# Editing a minibinder against a Pontibacter STAS/SEC14 domain-containing protein

Target sequence: MILHKDGLFILDYDVASDILVVKWFASDTATSPELSYTMQILVEKVRSYDIKRLLIDAREDVVAVSDEEYVELNVSFAKNLVSTRLERVARLGTTNINRENFVKELVADLQTLPETHIVYKEFNDQATAKEWLQDSNRRDS

Starting binder sequence: SRLREIIRERLLEALEEFASRIAKFVGRSDPRFFKRLIRRTAARIERRASSPADAERVVRFYVSIIKLIIYLVLDQRRRRRRR

Predicted starting complex, target first:
Amino acid sequence: MILHKDGLFILDYDVASDILVVKWFASDTATSPELSYTMQILVEKVRSYDIKRLLIDAREDVVAVSDEEYVELNVSFAKNLVSTRLERVARLGTTNINRENFVKELVADLQTLPETHIVYKEFNDQATAKEWLQDSNRRDS
Amino acid sequence: SRLREIIRERLLEALEEFASRIAKFVGRSDPRFFKRLIRRTAARIERRASSPADAERVVRFYVSIIKLIIYLVLDQRRRRRRR
Repeated sequence: MILHKDGLFILDYDVASDILVVKWFASDTATSPELSYTMQILVEKVRSYDIKRLLIDAREDVVAVSDEEYVELNVSFAKNLVSTRLERVARLGTTNINRENFVKELVADLQTLPETHIVYKEFNDQATAKEWLQDSNRRDS
Repeated sequence: SRLREIIRERLLEALEEFASRIAKFVGRSDPRFFKRLIRRTAARIERRASSPADAERVVRFYVSIIKLIIYLVLDQRRRRRRR
């Protein structure tokens, strides 16, 4: 069921699998405040629906924001996500190597913290990511 | 390497405005953890920067990560004490 949809992103919740899929659309014009707002909506839906499994589809790049803005957006996003009751996060990353390397390093540092309950993994395709999200017996550290 | 040591010093300089939070972090955790975080981050910047001038720009990206880690460690300790 669609929890939210606009020109910047879509939130699609599959009740049967308990997976929220977020997809950001490619944009030449999106601003940092607009993208920050989309991330706030996402975090609110995760909290209000008590969502445990998140698939981040970031494959379409948001070229309008600078790498500096992208960094700040992802740091703020991570701060808010670690405060939710999420258990698993899967990511389908963009082809922008610089941005993807930053995300990897951010996550690696977060994983050094003893209180994180979120298991995170990157994938190349949606079907494999969804299979991993549904495997409740698997810990991938 | 010499570049990595320069980058480490630049990271510490960029974090000076957070000195009070860093002092709380170091005083409430293993001081070696902060040193390891800085050293690991300097190595990452060295690998990604194309020049010493580019390293200065890239340092700012990673300062944001360090600030978040410090925030989360300090916030988690406050939550534990309130339980």

None of these binders has been made or assayed, so every structure and binding outcome here is a computed prediction.

## p.Phe33Ala and p.Tyr62Phe

Where does the design with p.Phe33Ala and p.Tyr62Phe stand against the starting binder, our first reference? Far behind in predicted binding.

In the reference, binder Phe33 on helix 3 grazes target Thr112 and Leu113, while binder Tyr62 on helix 4 rests against target Glu105 and hydrogen-bonds to it. The edited binder cannot be placed reliably. Phenylalanine lacks the hydroxyl for that bond, which may matter, but the ring at position 33 disappears too.

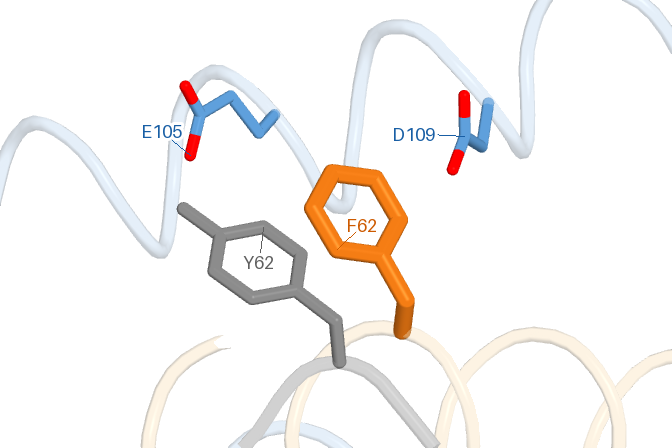
The p.Tyr62Phe edit, overlaid on the reference pose, with the old side chain gray, the new one orange, and target Glu105 and Asp109 blue. In every panel, a dashed line is a polar contact in that particular model; some don't hold up in repeat predictions, and the text doesn't count them.

## p.Thr41Asn and p.Val73Ala

Is there any binding benefit from p.Thr41Asn and p.Val73Ala? Yes, a large predicted benefit, and this design becomes the reference.

Binder Thr41 on helix 3 has no lasting target contact, whereas Asn41 hydrogen-bonds to target Asp109. Binder position 73 only brushes target Leu113, as either valine or alanine. Elsewhere, binder Arg44 gains a hydrogen bond to the target's Glu105 backbone, and binder Arg48 meets target Phe102. An amide reaching a carboxylate is a plausible source of the gain, though neither edit is tried alone.

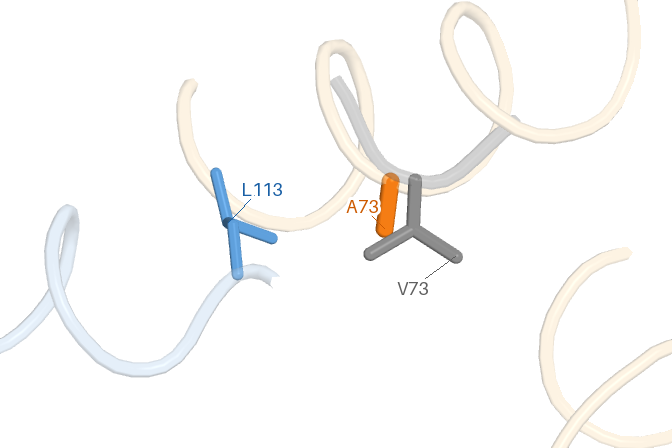
The p.Val73Ala edit beside target Leu113.

## p.Tyr62Trp and p.Ile65Val

True or false: with p.Tyr62Trp and p.Ile65Val, the design is predicted to bind less tightly than the reference. True, far less tightly.

Binder Tyr62 lies against target Phe102 and Glu105, hydrogen-bonding to the latter, and binder Ile65, a turn along helix 4, contacts target Leu106 and Asp109. No dependable pose emerges after the edits. Tryptophan may misplace the hydrogen-bond donor, and the shorter valine may leave a gap.

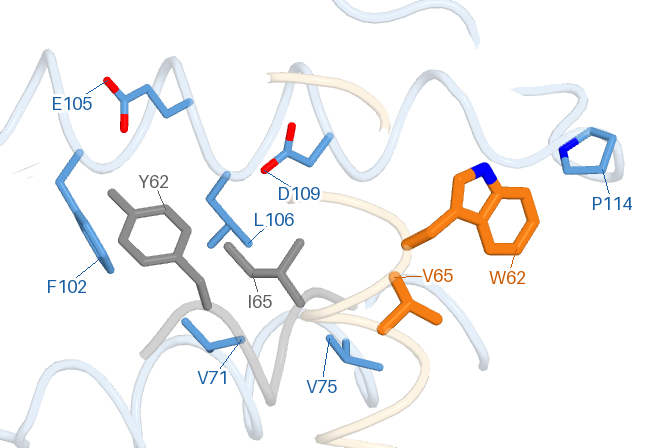
The p.Ile65Val and p.Tyr62Trp edits near target Phe102, Glu105, Leu106 and Asp109.

## p.Arg40Leu and p.Arg44Asp

How does the design with p.Arg40Leu and p.Arg44Asp compare with the reference? It falls far behind in modelled binding.

Both arginines, on binder helix 3, form salt bridges with target Asp109, and Arg44 also engages target Glu105. The edited binder adopts a different pose, in which its Leu40 has no consistent partner and its Asp44 pairs with target Lys79. The acidic patch probably favors positive neighbors, and the new salt bridge does not appear to compensate.

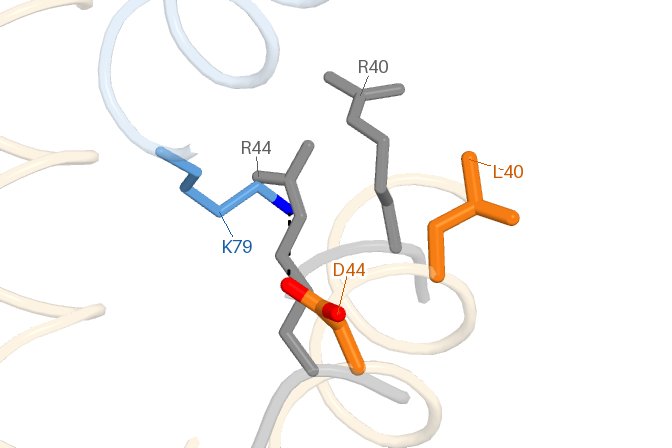
The p.Arg44Asp and p.Arg40Leu edits with target Lys79, the old binder overlaid on the new pose.

## p.Asn41Leu and p.Arg48Glu

Does binding gain anything from p.Asn41Leu and p.Arg48Glu? Nothing. The pair is a large predicted liability.

Binder Asn41 hydrogen-bonds to target Asp109. Binder Arg48, further along helix 3, bonds to the target's Asn98 backbone, leans on its Phe102 and forms a salt bridge with its Glu105. The new contacts are uncertain, but a leucine side chain cannot hydrogen-bond, and glutamate would likely repel target Glu105.

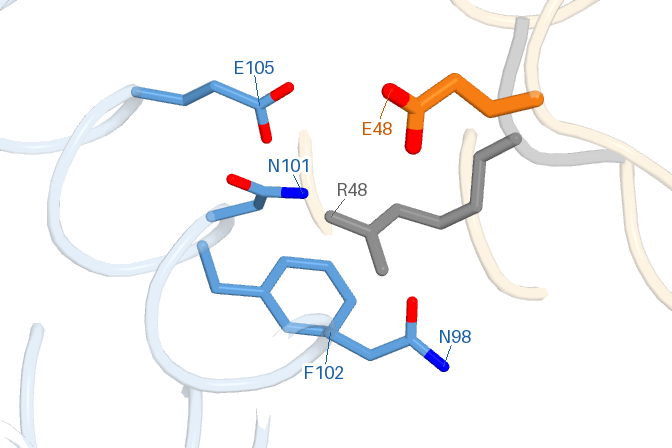
The p.Arg48Glu edit, overlaid on the reference pose, with target Asn98, Asn101, Phe102 and Glu105.

## p.Arg44Ala and p.Tyr62Arg

True or false: p.Arg44Ala with p.Tyr62Arg weakens predicted binding relative to the reference. True, by a wide margin.

Alanine removes the side chain linking binder position 44 to target Glu105 and Asp109. Arginine at binder position 62 offers a positive charge, but gives up the ring lying against target Phe102. The design has no trustworthy pose, which suggests that charge cannot simply be moved from one helix to the other.

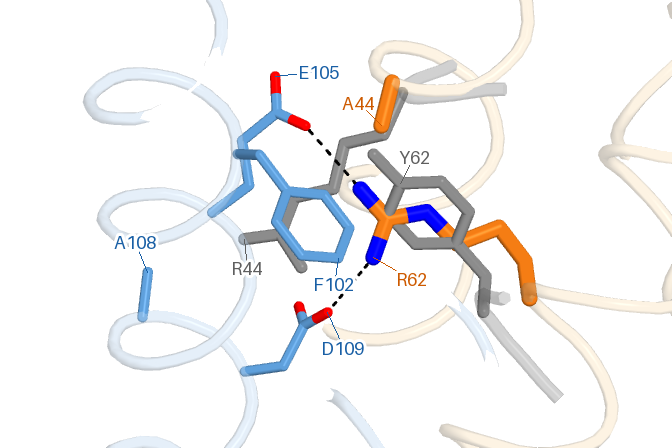
The p.Tyr62Arg and p.Arg44Ala edits with target Phe102, Glu105, Ala108 and Asp109.

## p.Arg40Gln and p.Arg48Gln

Where do p.Arg40Gln and p.Arg48Gln leave the design? Far behind the reference in computed binding.

Binder Arg40 and Arg48 form salt bridges with target Asp109 and Glu105, respectively. With glutamines there, the binder's placement is unresolved. Glutamine can still donate hydrogen bonds but is shorter and neutral, so polarity alone seems insufficient at one or both positions.

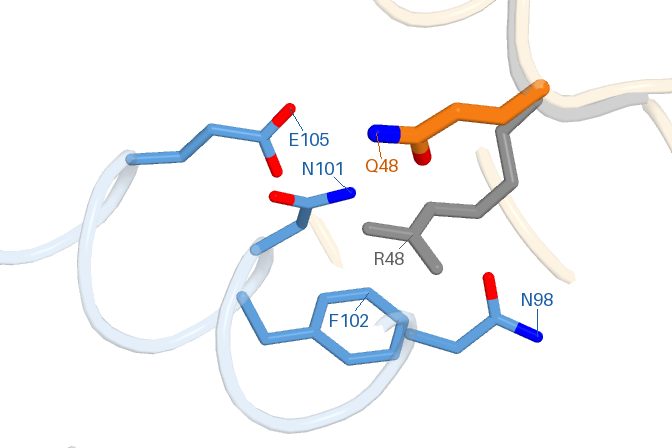
The p.Arg48Gln edit, superposed on the reference pose, with target Asn98, Asn101, Phe102 and Glu105.

## p.Phe33Val and p.Arg48Asn

Any binding benefit from p.Phe33Val and p.Arg48Asn? None. Together they are predicted to do substantial harm.

In the reference, binder Phe33 sits against target Thr112, and binder Arg48 spans target Asn98, Phe102 and Glu105. The model settles on no clear arrangement for the new design. Both replacements may be too short to reach the old partners, and asparagine also lacks the charge.

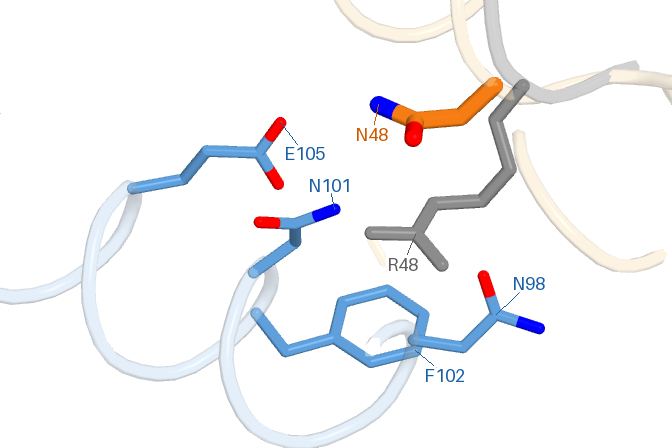
The p.Arg48Asn edit, overlaid on the reference pose, near target Asn98, Asn101, Phe102 and Glu105.

## p.Leu68Tyr and p.Gln76Leu

True or false: the design with p.Leu68Tyr and p.Gln76Leu is expected to bind more weakly than the reference. True, much more weakly.

On binder helix 4, Leu68 nestles against target Val75 and Lys79, and Gln76 meets target Glu115. Their replacements cannot be located with confidence. Tyrosine may crowd the space that leucine fills, while Leu76 would bring a nonpolar group to an acidic loop residue.

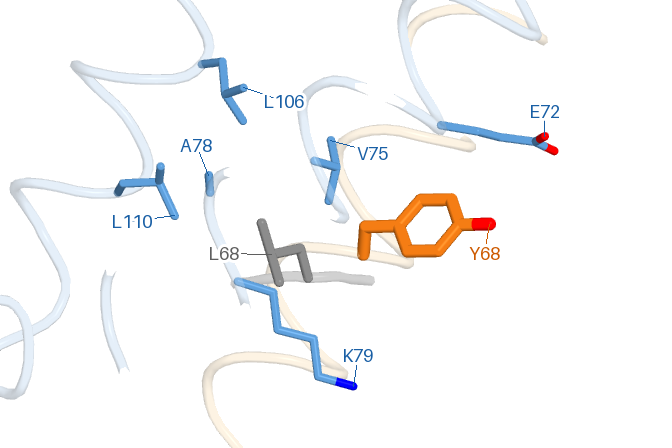
The p.Leu68Tyr edit among target Val75, Ala78, Lys79, Leu106 and Leu110.

## p.Arg48Ala and p.Ile69Phe

Where does the design carrying p.Arg48Ala and p.Ile69Phe stand? Its predicted binding trails the reference by a long way.

Alanine cannot reproduce the contacts of binder Arg48 with target Asn98, Phe102 and Glu105. Binder Ile69, on helix 4, fits against target Asp109, Leu110 and Leu113, where a rigid ring may be too bulky. No reliable complex is obtained, and either edit could be responsible.

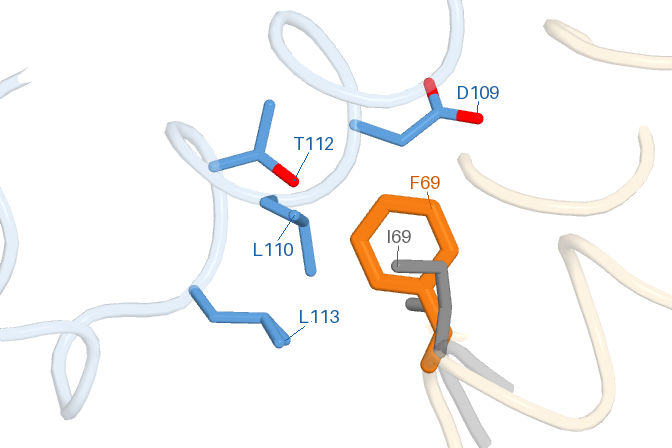
The p.Ile69Phe edit with target Asp109, Leu110, Thr112 and Leu113.

## p.Asn41Asp and p.Ile69Met

Do p.Asn41Asp and p.Ile69Met help binding? No, they carry a heavy predicted cost.

Aspartate resembles binder Asn41 in shape, but replaces the donor to target Asp109 with a like charge. Methionine keeps binder position 69 hydrophobic near target Leu110 and Leu113, yet is more flexible than isoleucine. With the new pose undetermined, repulsion and a looser fit are both reasonable guesses.

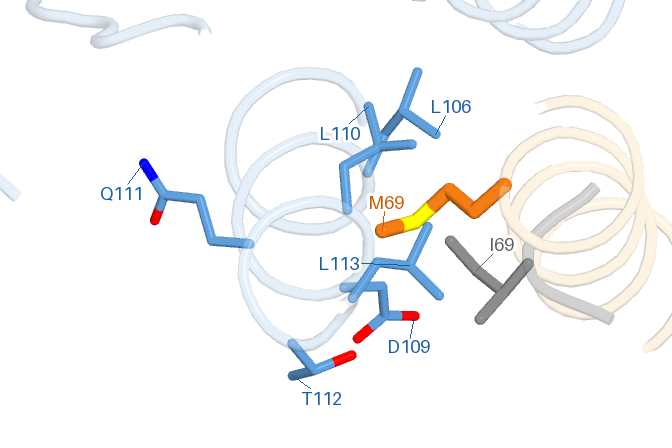
The p.Ile69Met edit, overlaid on the reference pose, near target Leu106, Asp109, Leu110 and Leu113.

## p.Ile65Trp and p.Ala73Met

True or false: p.Ile65Trp and p.Ala73Met loosen modelled binding compared with the reference. True, and greatly so.

Binder Ile65 contacts target Leu106 and Asp109, while binder Ala73 only skims target Leu113. Both edits add bulk, and the design finds no convincing pose. Tryptophan in the middle of the interface may hold the helices apart, although methionine could contribute.

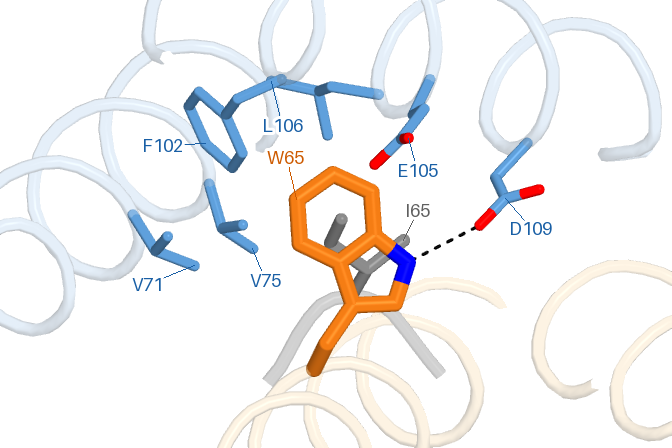
The p.Ile65Trp edit among target Val71, Val75, Phe102, Leu106 and Asp109.

## p.Phe33Tyr and p.Ile65Tyr

How does the design with p.Phe33Tyr and p.Ile65Tyr fare against the reference? It lands far behind in predicted binding.

Binder Tyr33 keeps the contact with target Thr112 and adds Leu113. Binder Tyr65 retains target Leu106 and Asp109, reaches Val71 and Phe102, and hydrogen-bonds to Asp109. Binder Phe61 and Leu72 also pick up target Val71 and Lys79, respectively.

However, binder Asn41 loses its bond to target Asp109, binder Tyr62 leaves target Phe102, and binder Leu68 leaves target Lys79. The larger side chains may win their contacts by displacing more useful ones.

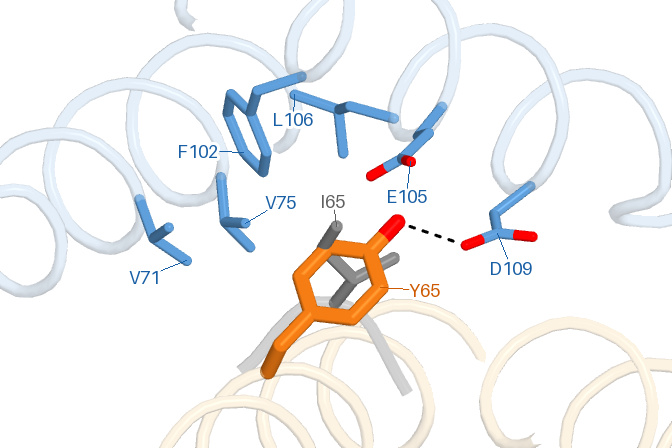
The p.Ile65Tyr edit with target Val71, Phe102, Leu106 and Asp109.

## p.Arg48Pro and p.Arg79Leu

Is there a binding advantage to p.Arg48Pro and p.Arg79Leu? None. They are a major predicted liability.

Binder Arg79 makes only glancing contact with target Glu115, whereas binder Arg48 holds target Asn98, Phe102 and Glu105. The edited complex is too uncertain to read. Proline removes the arginine's reach and charge and may distort helix 3, though its effect is not isolated.

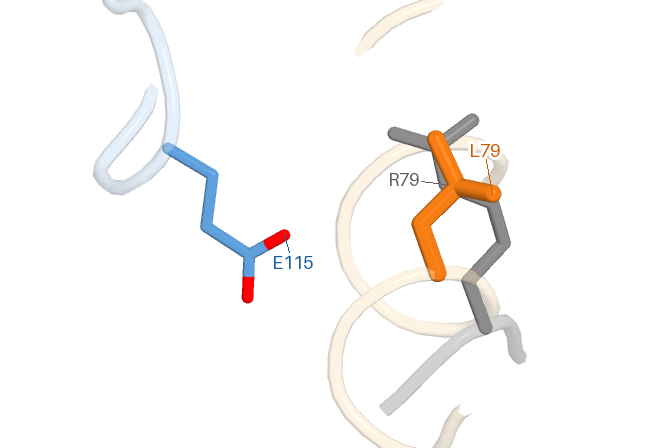
The p.Arg79Leu edit, superposed on the reference pose, with target Glu115.

## p.Ile69Gln and p.Tyr71Gln

True or false: with p.Ile69Gln and p.Tyr71Gln, computed binding is weaker than for the reference. True, far weaker.

Binder Ile69 touches target Asp109, Leu110 and Leu113, and binder Tyr71 lies along target Lys79. Glutamine is probably a poor substitute against leucines or the hydrocarbon stem of a lysine, but no firm pose is available to confirm this.

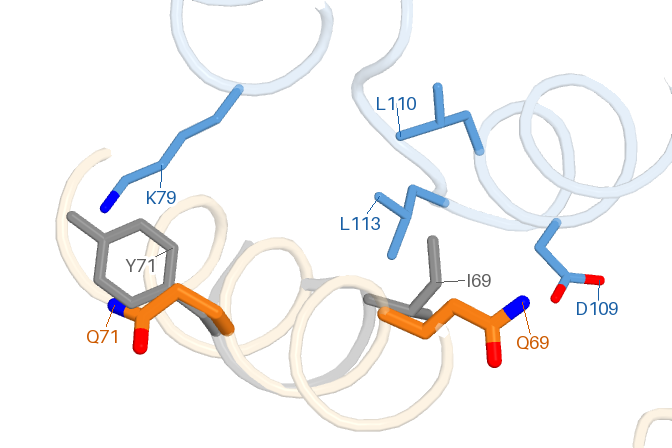
The p.Ile69Gln and p.Tyr71Gln edits, overlaid on the reference pose, with target Lys79, Asp109, Leu110 and Leu113.

## p.Gln76Ser and p.Arg80Pro

Where do p.Gln76Ser and p.Arg80Pro put the design? Far below the reference in expected binding.

Binder Gln76 and Arg80 both rest against target Glu115, with the arginine forming a salt bridge. After the edits, the binder has no well-defined placement. Serine may fall short of the target loop, and proline, which lacks a backbone amide hydrogen, may fray the end of helix 4.

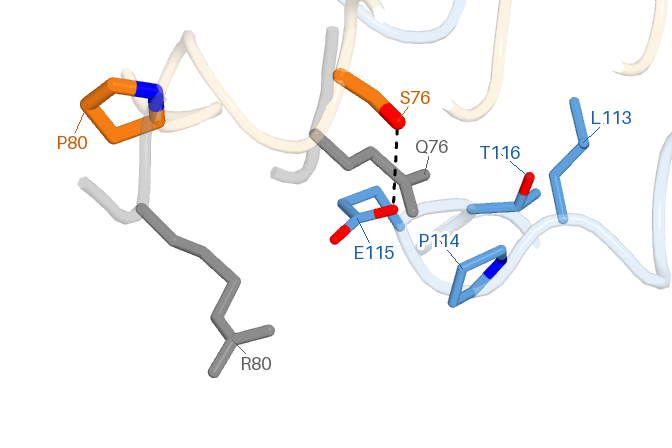
The p.Gln76Ser and p.Arg80Pro edits beside target Leu113, Pro114, Glu115 and Thr116.

## p.Phe33Trp and p.Arg80Ala

Any binding benefit from p.Phe33Trp and p.Arg80Ala? Yes, a predicted benefit, and both edits carry forward into a new reference.

Binder Trp33 lies against target Leu113, where Phe33 meets Thr112. Binder Ala80 gives up the salt bridge to target Glu115 and finds no regular partner. Binder Leu37 gains contact with target Asp109, while binder Arg44 loses its bond to the target's Glu105 backbone and binder Ile69 parts from target Leu113.

The broader ring may cover that leucine better, and alanine suits a helix, but the credit cannot be divided. The salt bridge at position 80 appears dispensable in this setting.

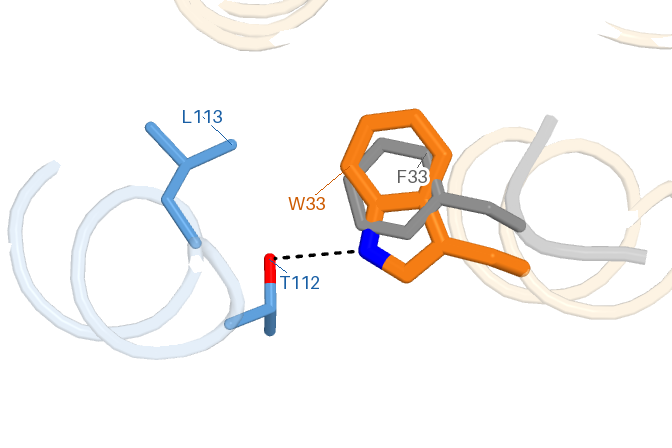
The p.Phe33Trp edit with target Thr112 and Leu113.

## p.Leu68Phe and p.Ile69Leu

True or false: the design with p.Leu68Phe and p.Ile69Leu is predicted to bind less tightly than the reference. True, by a large margin.

Binder Phe68 keeps target Val75 and Lys79 and adds Leu110, while binder Leu69 meets target Asp109 and Leu110 just as isoleucine does. Nearby, however, binder Ile65 loses target Leu106 and Asp109, and binder Tyr71 loses target Lys79. The altered shapes may lift neighboring parts of helix 4 off the target.

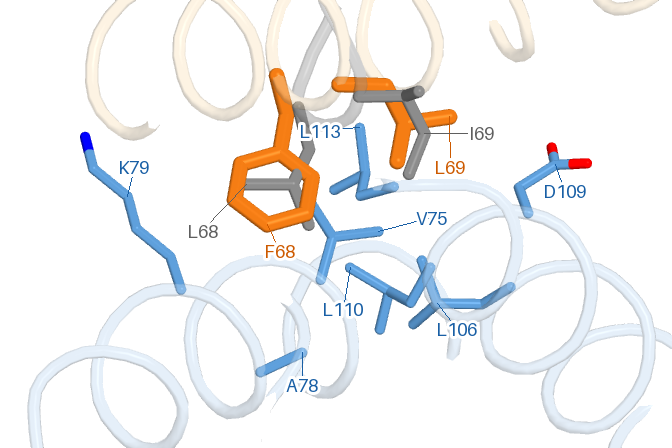
The p.Leu68Phe and p.Ile69Leu edits among target Val75, Lys79, Leu106, Asp109 and Leu110.

## p.Leu12Arg and p.Asp30Pro

Where does the design with p.Leu12Arg and p.Asp30Pro stand relative to the reference? Far behind in modelled binding.

Neither binder Leu12, on helix 1, nor binder Asp30, in a loop, makes a persistent target contact, and the new design cannot be positioned reliably. The contacts do not explain this result. A disturbance of the binder's own fold is one possibility.

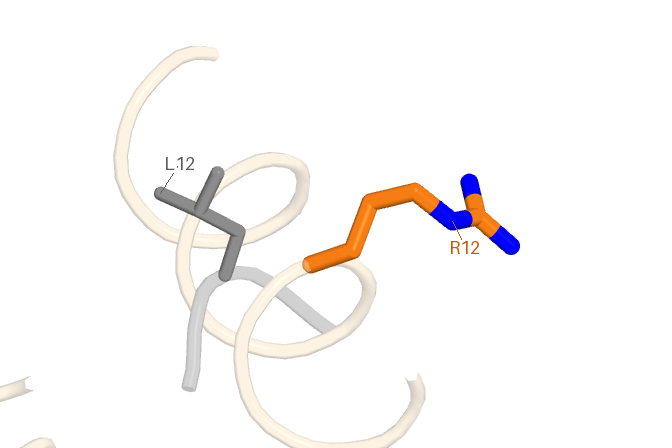
The p.Leu12Arg edit, overlaid on the reference pose, with no target residue near enough to draw.

## The design with p.Phe33Trp, p.Thr41Asn, p.Val73Ala and p.Arg80Ala

The best design overall combines these four edits. It is predicted to bind far better than the starting binder, and its interface is modelled with confidence.

Final binder sequence: SRLREIIRERLLEALEEFASRIAKFVGRSDPRWFKRLIRRNAARIERRASSPADAERVVRFYVSIIKLIIYLALDQRRRARRR

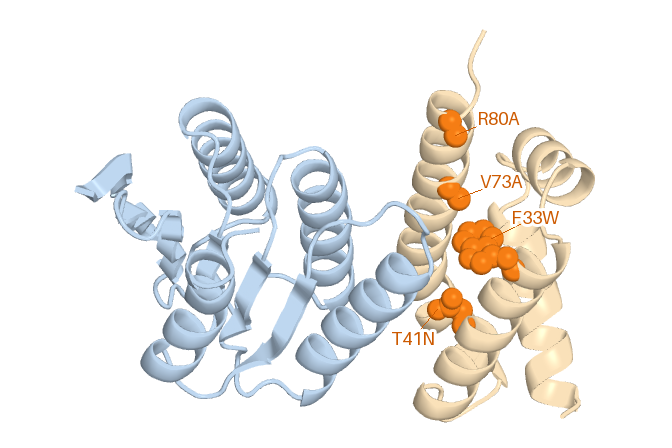
The whole final complex, with the target pale blue, the binder pale orange, and side chains that differ from the start as orange spheres.

## What this target wants from a binder

The predictions favor positive charges and hydrogen-bond donors facing target Glu105 and Asp109. On binder helix 3, Arg40 and Arg44 pair with the aspartate, Asn41 hydrogen-bonds to it and Leu37 rests against it. Binder Arg48 and Tyr62 engage the glutamate while also covering target Phe102.

Along binder helix 4, they favor a closely fitted, mostly hydrophobic face. Binder Phe61 sits by target Val71 and Phe102, and binder Ile65, Leu68 and Ile69 supply medium-sized aliphatic side chains against target Leu106, Val75 and Leu110, respectively. Binder Tyr71 covers target Lys79, and binder Leu72 meets target Val82 and Leu113. At the target's loop, binder Trp33 offers a broad ring to Leu113 and binder Gln76 meets Glu115, while alanine suffices at binder positions 73 and 80.

The predictions disfavor designs that neutralize or reverse the charges at binder positions 40, 44 and 48, replace Asn41 or Tyr62, put aromatic rings at 65, 68 or 69, make the hydrophobic face polar, or introduce proline into a helix. Because every edit comes paired with another, these preferences for individual positions remain inferences.